A phenylalanine on a helix near the N-terminus is the only aromatic side chain at this binding site on the target, a MIP18 family-like domain-containing protein from Bacteroidota. The binder is a helical miniprotein of 78 residues. All structures and binding outcomes here are predicted by computation, and none has been measured.

Target sequence: MNTIFDLAQRITKVEHPYIKNSLTNLGIVTDIDLEDDLVQLEFVWPFPNIPIREELIASIENVVNDLGFKLSFTERIMTPQEKNEFLVLEKSGWKGKPKA

Starting binder sequence: NRNLERMLDIAARIPSREERFERVAALFGRMSPEEQARVLEAIERGLEEVRRRRKTGESRRLRAELIAILVVAMDALN

Predicted complex (target, then binder):
């Protein structure tokens, strides 16, 4: 199995902390590529100022770093169609926030 | 691999990225485990072949599509 397969296997298992779905299936992480030791990908946010932005980035960065690669990423906001699809998946998979 | 060719055809014909991936995931999910394994092996061979090619816009696009299909397939297996 080659290294891009290992990367895909690991990244697709990273779940959202509040939604029962992977970040890739939710459309939050897309356009994954690996050249040499550099992983390139895109974070696509459902709205600006996502409160858990840094947590989500860290969950991917930890996987990438565990495999021995460096992470380079871009960010954008979902289109209206992408957001609608995300909201359907969010509603169906919502885990609930932990209470204080 | 005929199943991989169908997945790539979907990727090439549908302009909406979200619709392409939904259709690819549905096609892959309907396959037997043996068919799914053969598709993953075919993706691996395709990525190896593209790596050997001269780097062109066409070869870069094919690599990107193969990786995108791989991610959709891995998500479906989880």
């Amino acid at each position: 199995m080659n290294t891009i397969f290992d990367l895909a296997q690991r990244i697709t298992k990273v779940e959202h902390p509040y939604i029962k779905n992977s970040l890739t299936n939710l459309g939050i992480v897309t356009d994954i590529d690996l050249e040499d030791d550099l992983v390139q990908l895109e974070f696509v946010w459902p709205f600006p100022n996502i409160p858990i932005r840094e947590e989500l980035i860290a969950s991917i960065e930890n996987v990438v770093n565990d495999l021995g690669f460096k992470l380079s990423f871009t960010e954008r906001i979902m289109t209206p169609q992408e957001k609608n699809e995300f909201l359907v998946l969010e509603k169906s998979g919502w885990k609930g926030k932990p209470k204080a | 691999n005929r199943n991989l060719e169908r997945m790539l055809d979907i990727a090439a014909r549908i302009p909406s990225r979200e619709e392409r991936f939904e259709r690819v995931a549905a096609l892959f999910g309907r396959m037997s485990p043996e068919e799914q394994a053969r598709v993953l092996e075919a993706i691996e061979r395709g990525l190896e072949e593209v790596r050997r090619r001269r780097k062109t816009g066409e070869s870069r696009r094919l690599r990107a599509e193969l990786i995108a299909i791989l991610v959709v397939a891995m998500d479906a297996l989880n």

At the start, the binder's third and fourth helices meet that phenylalanine, target Phe5. The fourth also reaches target Thr12, Thr24 and Asp33, while the second lies near target Glu82 and Glu85. Each design makes one mutation in the baseline, the best binder so far, and is compared with it. The starting sequence is the first baseline.

Q: What happens on changing isoleucine 43 to methionine in the binder's third helix?

A: Predicted binding is weaker. Ile43 packs against target Phe5, whereas the methionine finds no consistent partner, and binder Glu44 loses the ring too. A compact, branched side chain probably holds this spot better than a flexible one. Ile43 stays.

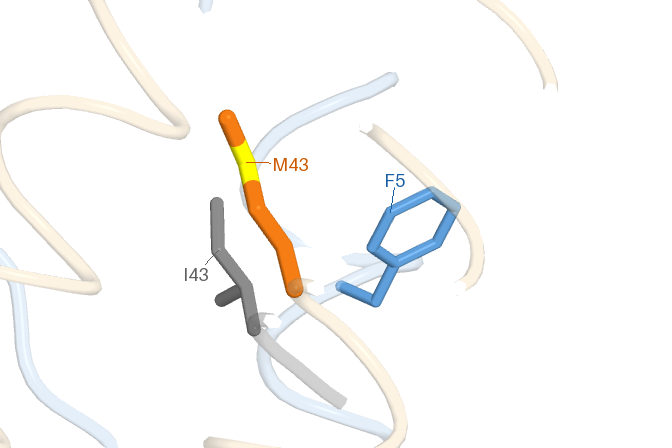
Isoleucine 43 to methionine beside target Phe5, with the old side chain gray, the new one orange and target residues blue. In every panel, a dashed line is a polar contact in that particular model; the discussion ignores those that don't recur across predictions.

Q: What follows from mutating aspartate 75 to tyrosine in the binder's fourth helix?

A: Predicted binding weakens. Asp75 hydrogen-bonds to target Ser22, Thr24 and the backbone of Asn25. Tyrosine still lies against target Thr12 and Asn25 but gives up those bonds, and the binder shifts, with its Met74 leaving Thr12. This polar patch seems better served by a small hydrogen-bond acceptor, and Asp75 is kept.

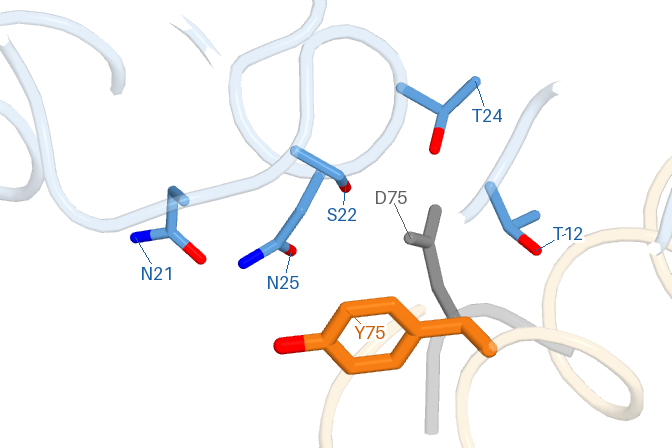
Aspartate 75 to tyrosine, with target Thr12, Ser22, Thr24 and Asn25.

Q: How does the binder fare with methionine 74 to alanine, one position earlier?

A: Predicted binding is much weaker. Met74 spans target Phe5, Ala8, Gln9 and Thr12, and alanine reaches all but Thr12. The binder settles differently, bringing its Leu77 to Phe5 and its Asn78 to target Lys13, but its Glu44 leaves Phe5 and its Asp75 stops bonding to target Ser22 and Thr24. Bulk at 74 may keep the helix seated, so methionine remains.

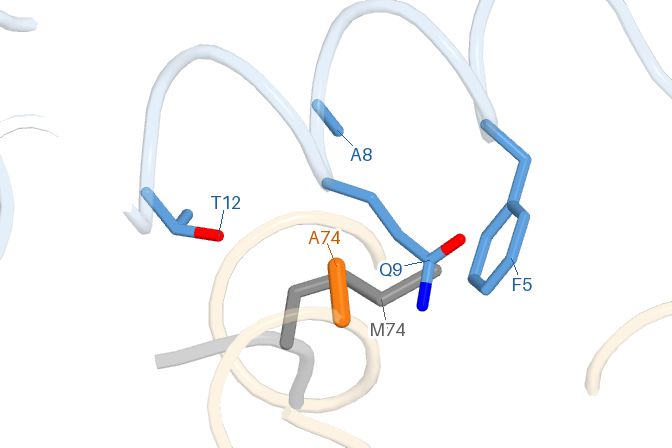
Methionine 74 to alanine, facing target Phe5, Ala8, Gln9 and Thr12.

Q: What comes of shortening glutamate 44 to aspartate in the binder's third helix?

A: Predicted binding is about the same. Either acid rests on target Phe5. Aspartate adds a hydrogen bond to target Asn2 and binder Asn78 gains target Lys13, while binder Asp75 loses its bond to the backbone of target Asn25. These changes may offset one another, and the baseline keeps Glu44.

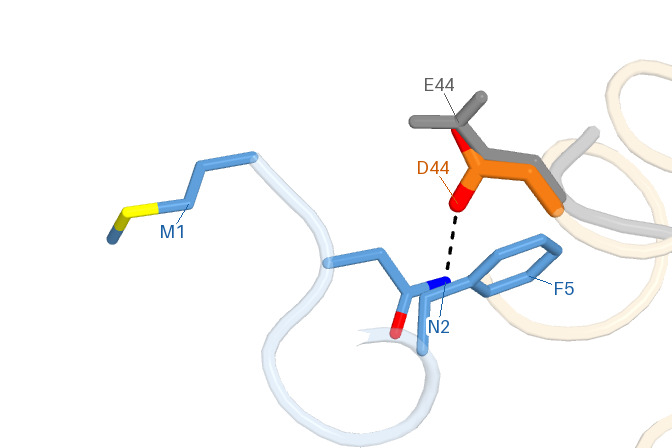
Glutamate 44 to aspartate, near target Met1, Asn2 and Phe5.

Q: What is the effect of asparagine 78 to alanine at the binder's C-terminus?

A: The design has far weaker predicted binding. Asn78 hydrogen-bonds to the side chain and backbone of target Thr12, and alanine holds no lasting contact. Binder Phe21 gains target Asn25 and binder Glu18 moves clear of the like-charged target Glu85, but these apparently cannot make up for an untethered end. Asn78 is retained.

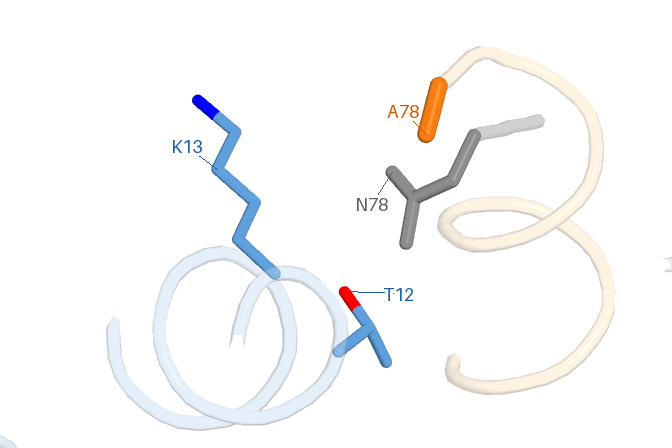
Asparagine 78 to alanine, with target Thr12 and Lys13.

Q: Where does leucine 40 to lysine, in the binder's third helix, leave the design?

A: Predicted binding is substantially weaker. Lysine touches target Phe5 as leucine does, but binder Met74 loses the ring, while binder Phe21 picks up target Asn25. A charge is plausibly costly in this nonpolar cluster, where it has no acidic partner on the target. Leu40 stays.

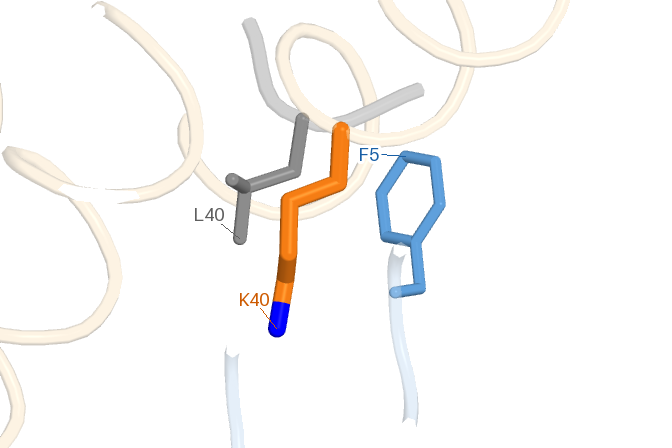
Leucine 40 to lysine, next to target Phe5.

Q: What does arginine 63 to aspartate do in the binder's fourth helix?

A: It makes predicted binding much weaker. Arg63 forms a salt bridge with Asp33 on a target strand. The mutant cannot be placed on the target with confidence, so its contacts are unknown. Replacing an attraction with two facing negative charges is a likely cause, and the arginine is kept.

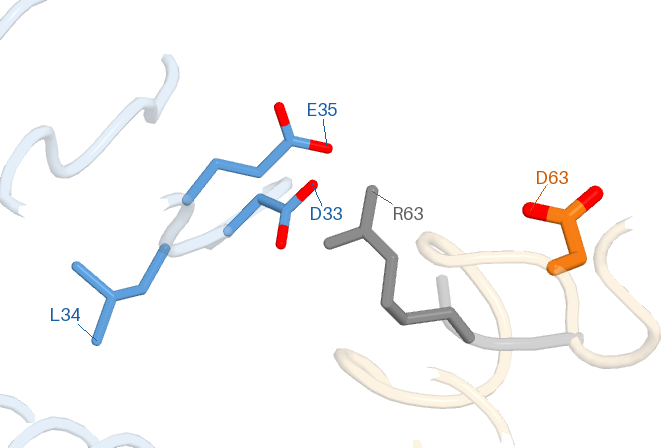
Arginine 63 to aspartate, with the variant laid onto the earlier design's pose beside target Asp33, Leu34 and Glu35.

Q: How does alanine 68 to phenylalanine, also in the binder's fourth helix, turn out?

A: Predicted binding is stronger. Neither residue makes steady contact with the target, but binder Phe21, on the second helix, now packs against target Thr24 and Asn25. The added ring may act within the binder to position Phe21, although the contacts do not establish this. Phe68 joins the baseline.

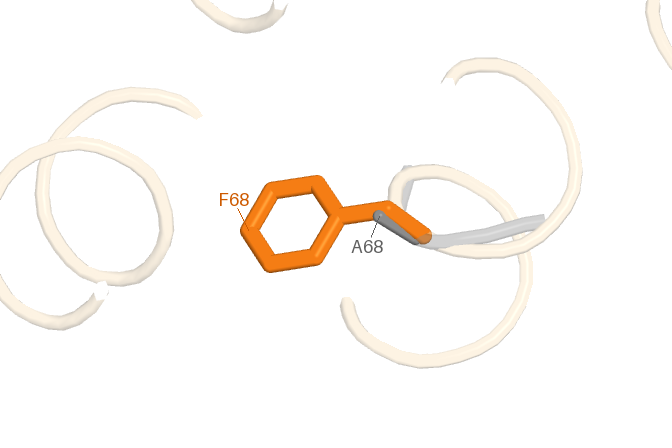
Alanine 68 to phenylalanine, with no target residue close enough to be drawn.

Q: What results from phenylalanine 21 to tryptophan in the binder's second helix?

A: The mutation strengthens predicted binding. Tryptophan lies on target Thr24 and Asn25 just as phenylalanine does, and its broader ring probably covers them more fully. Binder Arg17 also gains packing on target Gly27 and binder Arg63 on target Asp33, while binder Met74 loses target Thr12. The baseline now carries Trp21 and Phe68.

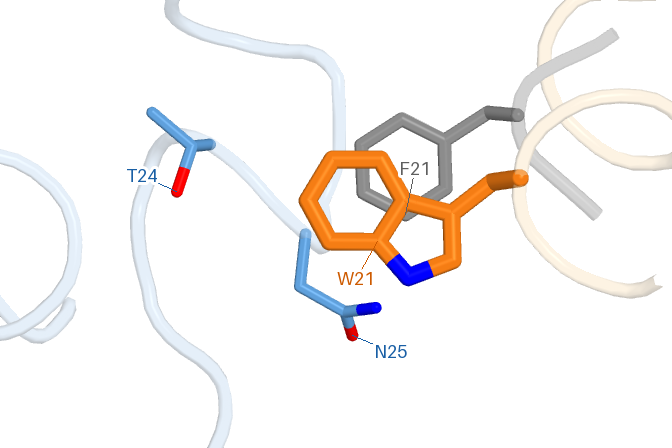
Phenylalanine 21 to tryptophan, against target Thr24 and Asn25.

Q: How does the binder respond to leucine 40 to arginine?

A: Predicted binding becomes far weaker. Arginine keeps leucine's contact with target Phe5, binder Glu18 gains a backbone hydrogen bond with target Glu85, and binder Ile67 reaches target Ile32. These contacts do not explain the drop. Together with the lysine result, it suggests that positive charge is poorly accommodated here, and Leu40 remains.

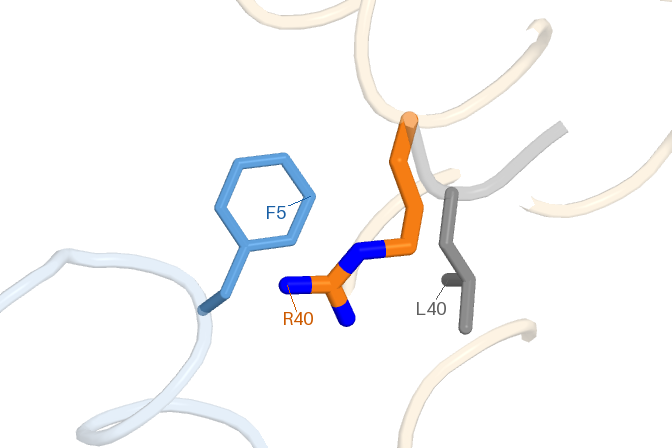
Leucine 40 to arginine, alongside target Phe5.

Q: What happens when the binder's last residue goes from asparagine 78 to aspartate?

A: Predicted binding is weaker. In this baseline Asn78 bonds to target Thr12 and also leans on target Lys13. Aspartate keeps only the Lys13 contact, though binder Ile67 gains target Ile32 and binder Val71 gains Thr12. Aspartate matches asparagine in size but lacks its amide hydrogen-bond donor, which may be what Thr12 needs. Asn78 stays.

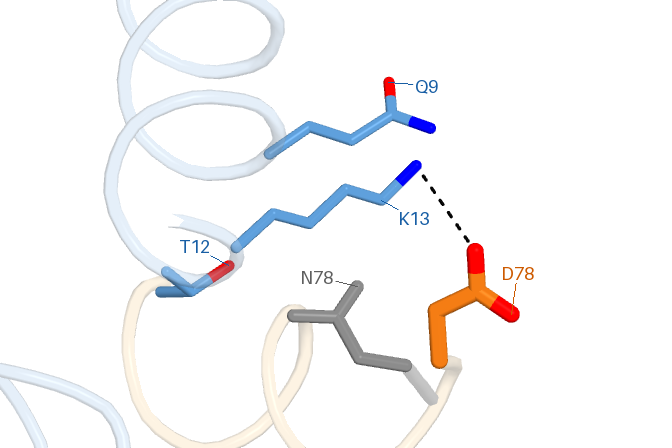
Asparagine 78 to aspartate, near target Gln9, Thr12 and Lys13.

Q: What does valine 71 to histidine bring to the binder's fourth helix?

A: It brings weaker predicted binding. Val71 packs on target Thr24, whereas histidine touches target Ala8, Thr12 and Ile32 instead. Reaching more residues need not mean fitting better, and a polar ring may suit this fairly nonpolar spot less well than a small hydrocarbon. The baseline keeps Val71.

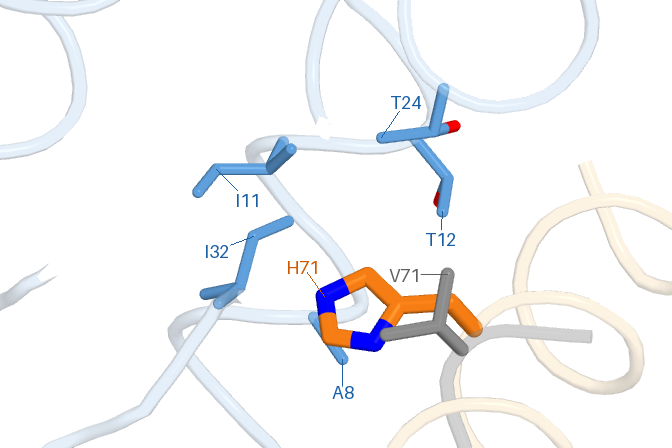
Valine 71 to histidine, among target Ala8, Thr12, Thr24 and Ile32.

Q: What is the outcome of arginine 63 to leucine in the binder?

A: Predicted binding is far weaker. Arg63 by now packs on target Asp33, forms a salt bridge with it and hydrogen-bonds to the backbone of target Leu34. Leucine only grazes Asp33. Binder Arg51 takes over the salt bridge, and binder Met74 loses target Phe5. Since neutral and acidic replacements both fare badly, arginine's reach and charge seem to matter at this particular position, and it is retained.

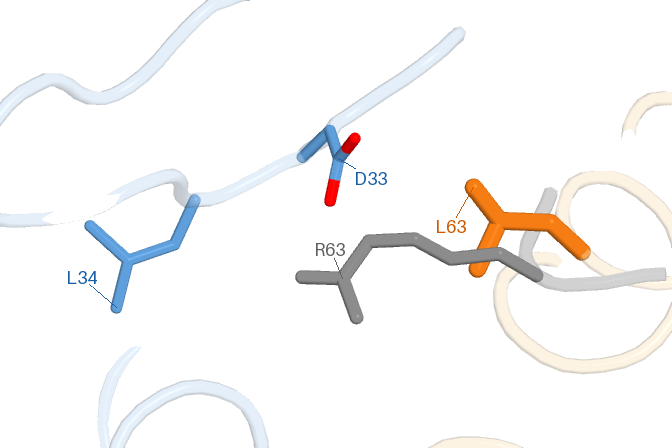
Arginine 63 to leucine, opposite target Asp33 and Leu34.

Q: What comes of lengthening the binder's asparagine 78 to glutamine?

A: Weaker binding is predicted. Glutamine keeps the bond to the target Thr12 side chain and the contact with target Lys13, but its backbone partner moves from Thr12 to target Gln9. Binder Ile67 and Val71 again gain target Ile32 and Thr12, respectively. Alanine, aspartate and glutamine all lose the bond to the Thr12 backbone, which points to a need for an amide of just the right length. Asn78 remains.

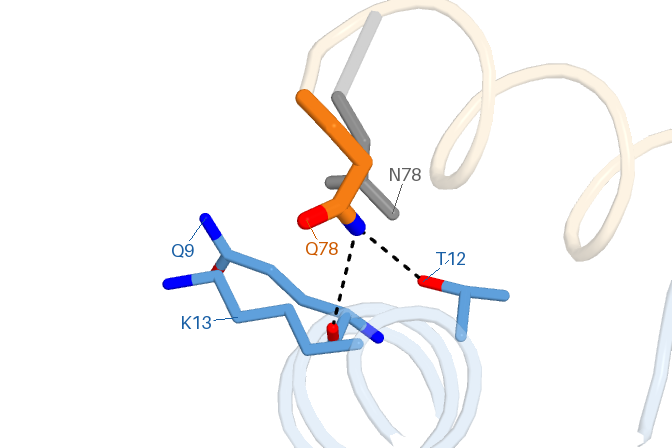
Asparagine 78 to glutamine, with target Gln9, Thr12 and Lys13.

Q: How does leucine 70 to tryptophan play out in the binder's fourth helix?

A: Predicted binding is much weaker. Leu70 nestles against target Ile4, Phe5 and Ala8, whereas the tryptophan design yields no reliable binding arrangement. The large ring is probably too bulky for this hydrophobic spot. Leu70 is kept.

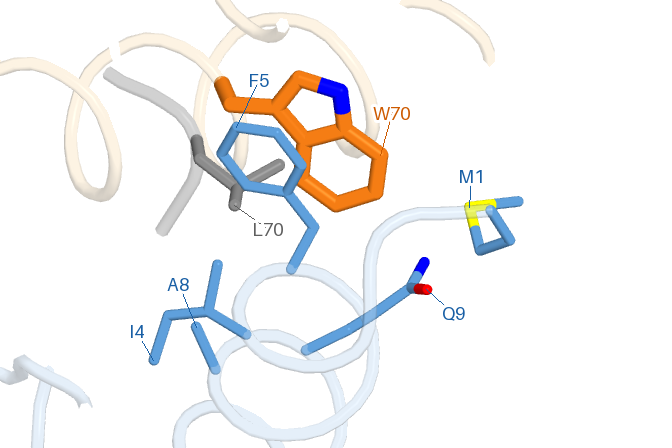
Leucine 70 to tryptophan, near target Ile4, Phe5 and Ala8.

Q: What follows from lysine 55 to histidine in a binder loop?

A: Predicted binding is essentially unchanged. Lys55 forms a salt bridge with target Glu35, and histidine has no persistent target contact. A salt bridge from a loop may be worth little if water competes for both partners. The baseline keeps Lys55.

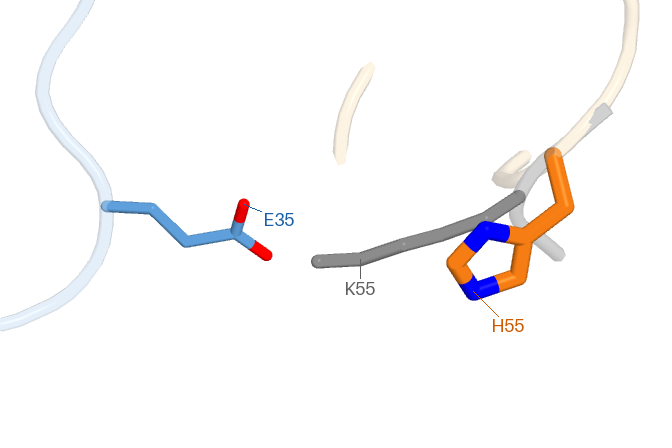
Lysine 55 to histidine, with target Glu35.

Q: How does the binder do with leucine 70 to glutamine?

A: Predicted binding weakens sharply. Leucine's packing on target Ile4, Phe5 and Ala8 gives way to a complex too uncertain to read contacts from. Glutamine is near leucine in size but polar, so this result and the tryptophan one suggest that the position needs both moderate size and hydrophobicity. Leu70 stays.

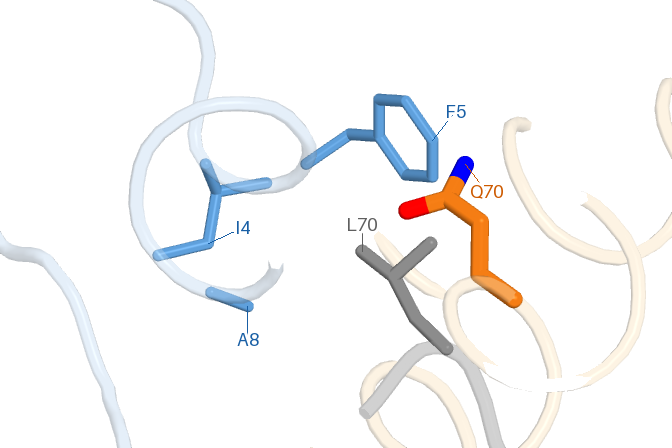
Leucine 70 to glutamine, facing target Ile4, Phe5 and Ala8.

Q: What is the effect of methionine 74 to leucine in the binder's fourth helix?

A: Predicted binding hardly changes. Met74 here covers target Phe5, Ala8 and Gln9. Leucine keeps Ala8 and Gln9 but not Phe5, and binder Val71 gains target Thr12. Set beside the alanine result, this suggests that hydrophobic bulk matters more than touching Phe5 itself. Met74 remains in the baseline.

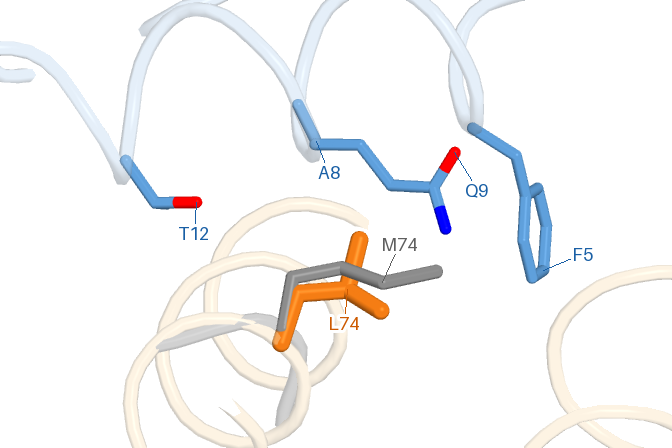
Methionine 74 to leucine, with target Phe5, Ala8, Gln9 and Thr12.

Q: What does glutamate 18 to arginine do in the binder's second helix?

A: Predicted binding becomes stronger. Glu18 sits against target Glu85, a pairing of like charges. Arginine still packs there and adds hydrogen bonds to the side chain and backbone of target Asn25, though binder Arg17 loses target Gly27. Relief of repulsion and the new bonds probably both contribute. Arg18 enters the baseline.

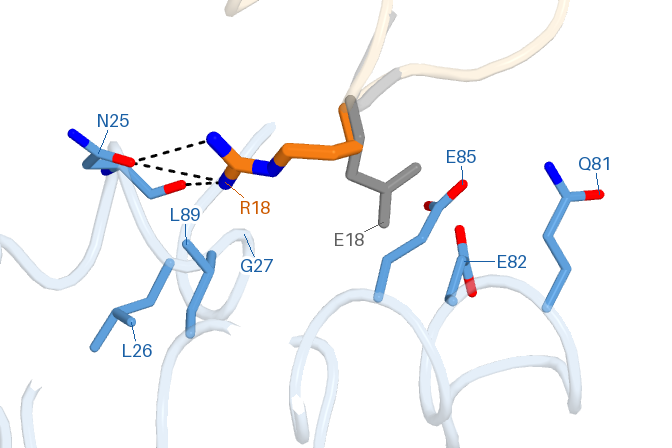
Glutamate 18 to arginine, near target Asn25, Glu82 and Glu85.

The best design overall combines alanine 68 to phenylalanine, phenylalanine 21 to tryptophan and glutamate 18 to arginine. Its predicted binding is far stronger than that of the starting binder, and its interface is modelled with confidence.

Final binder sequence: NRNLERMLDIAARIPSRRERWERVAALFGRMSPEEQARVLEAIERGLEEVRRRRKTGESRRLRAELIFILVVAMDALN

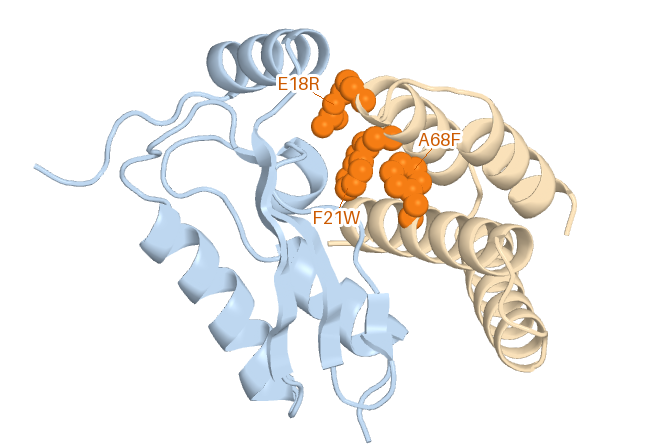
The final complex, with the target pale blue, the binder pale orange and the side chains that differ from the start shown as orange spheres.

Against this target, the predictions favor a close hydrophobic fit around Ile4, Phe5 and Ala8, supplied by binder Leu40, Ile43, Leu70 and a methionine or leucine at 74. Around it they favor specific polar partners: binder Arg63 for target Asp33 and the Leu34 backbone, binder Asp75 for the patch around target Ser22 and Asn25, and binder Asn78 for target Thr12. Near target Thr24 and Asn25 they prefer a small nonpolar Val71, a broad aromatic Trp21 and a hydrogen-bonding Arg18, with Phe68 helping from outside the interface. Binder positions 44 and 55 tolerate the substitutions tried.

The same predictions argue against positive charge at binder position 40, methionine at 43, an oversized or polar side chain at 70, too little bulk at 74, and histidine at 71 or tyrosine at 75. They also disfavor giving up the arginine at 63 or the short amide at 78, or setting an acid opposite target Asp33 or Glu85.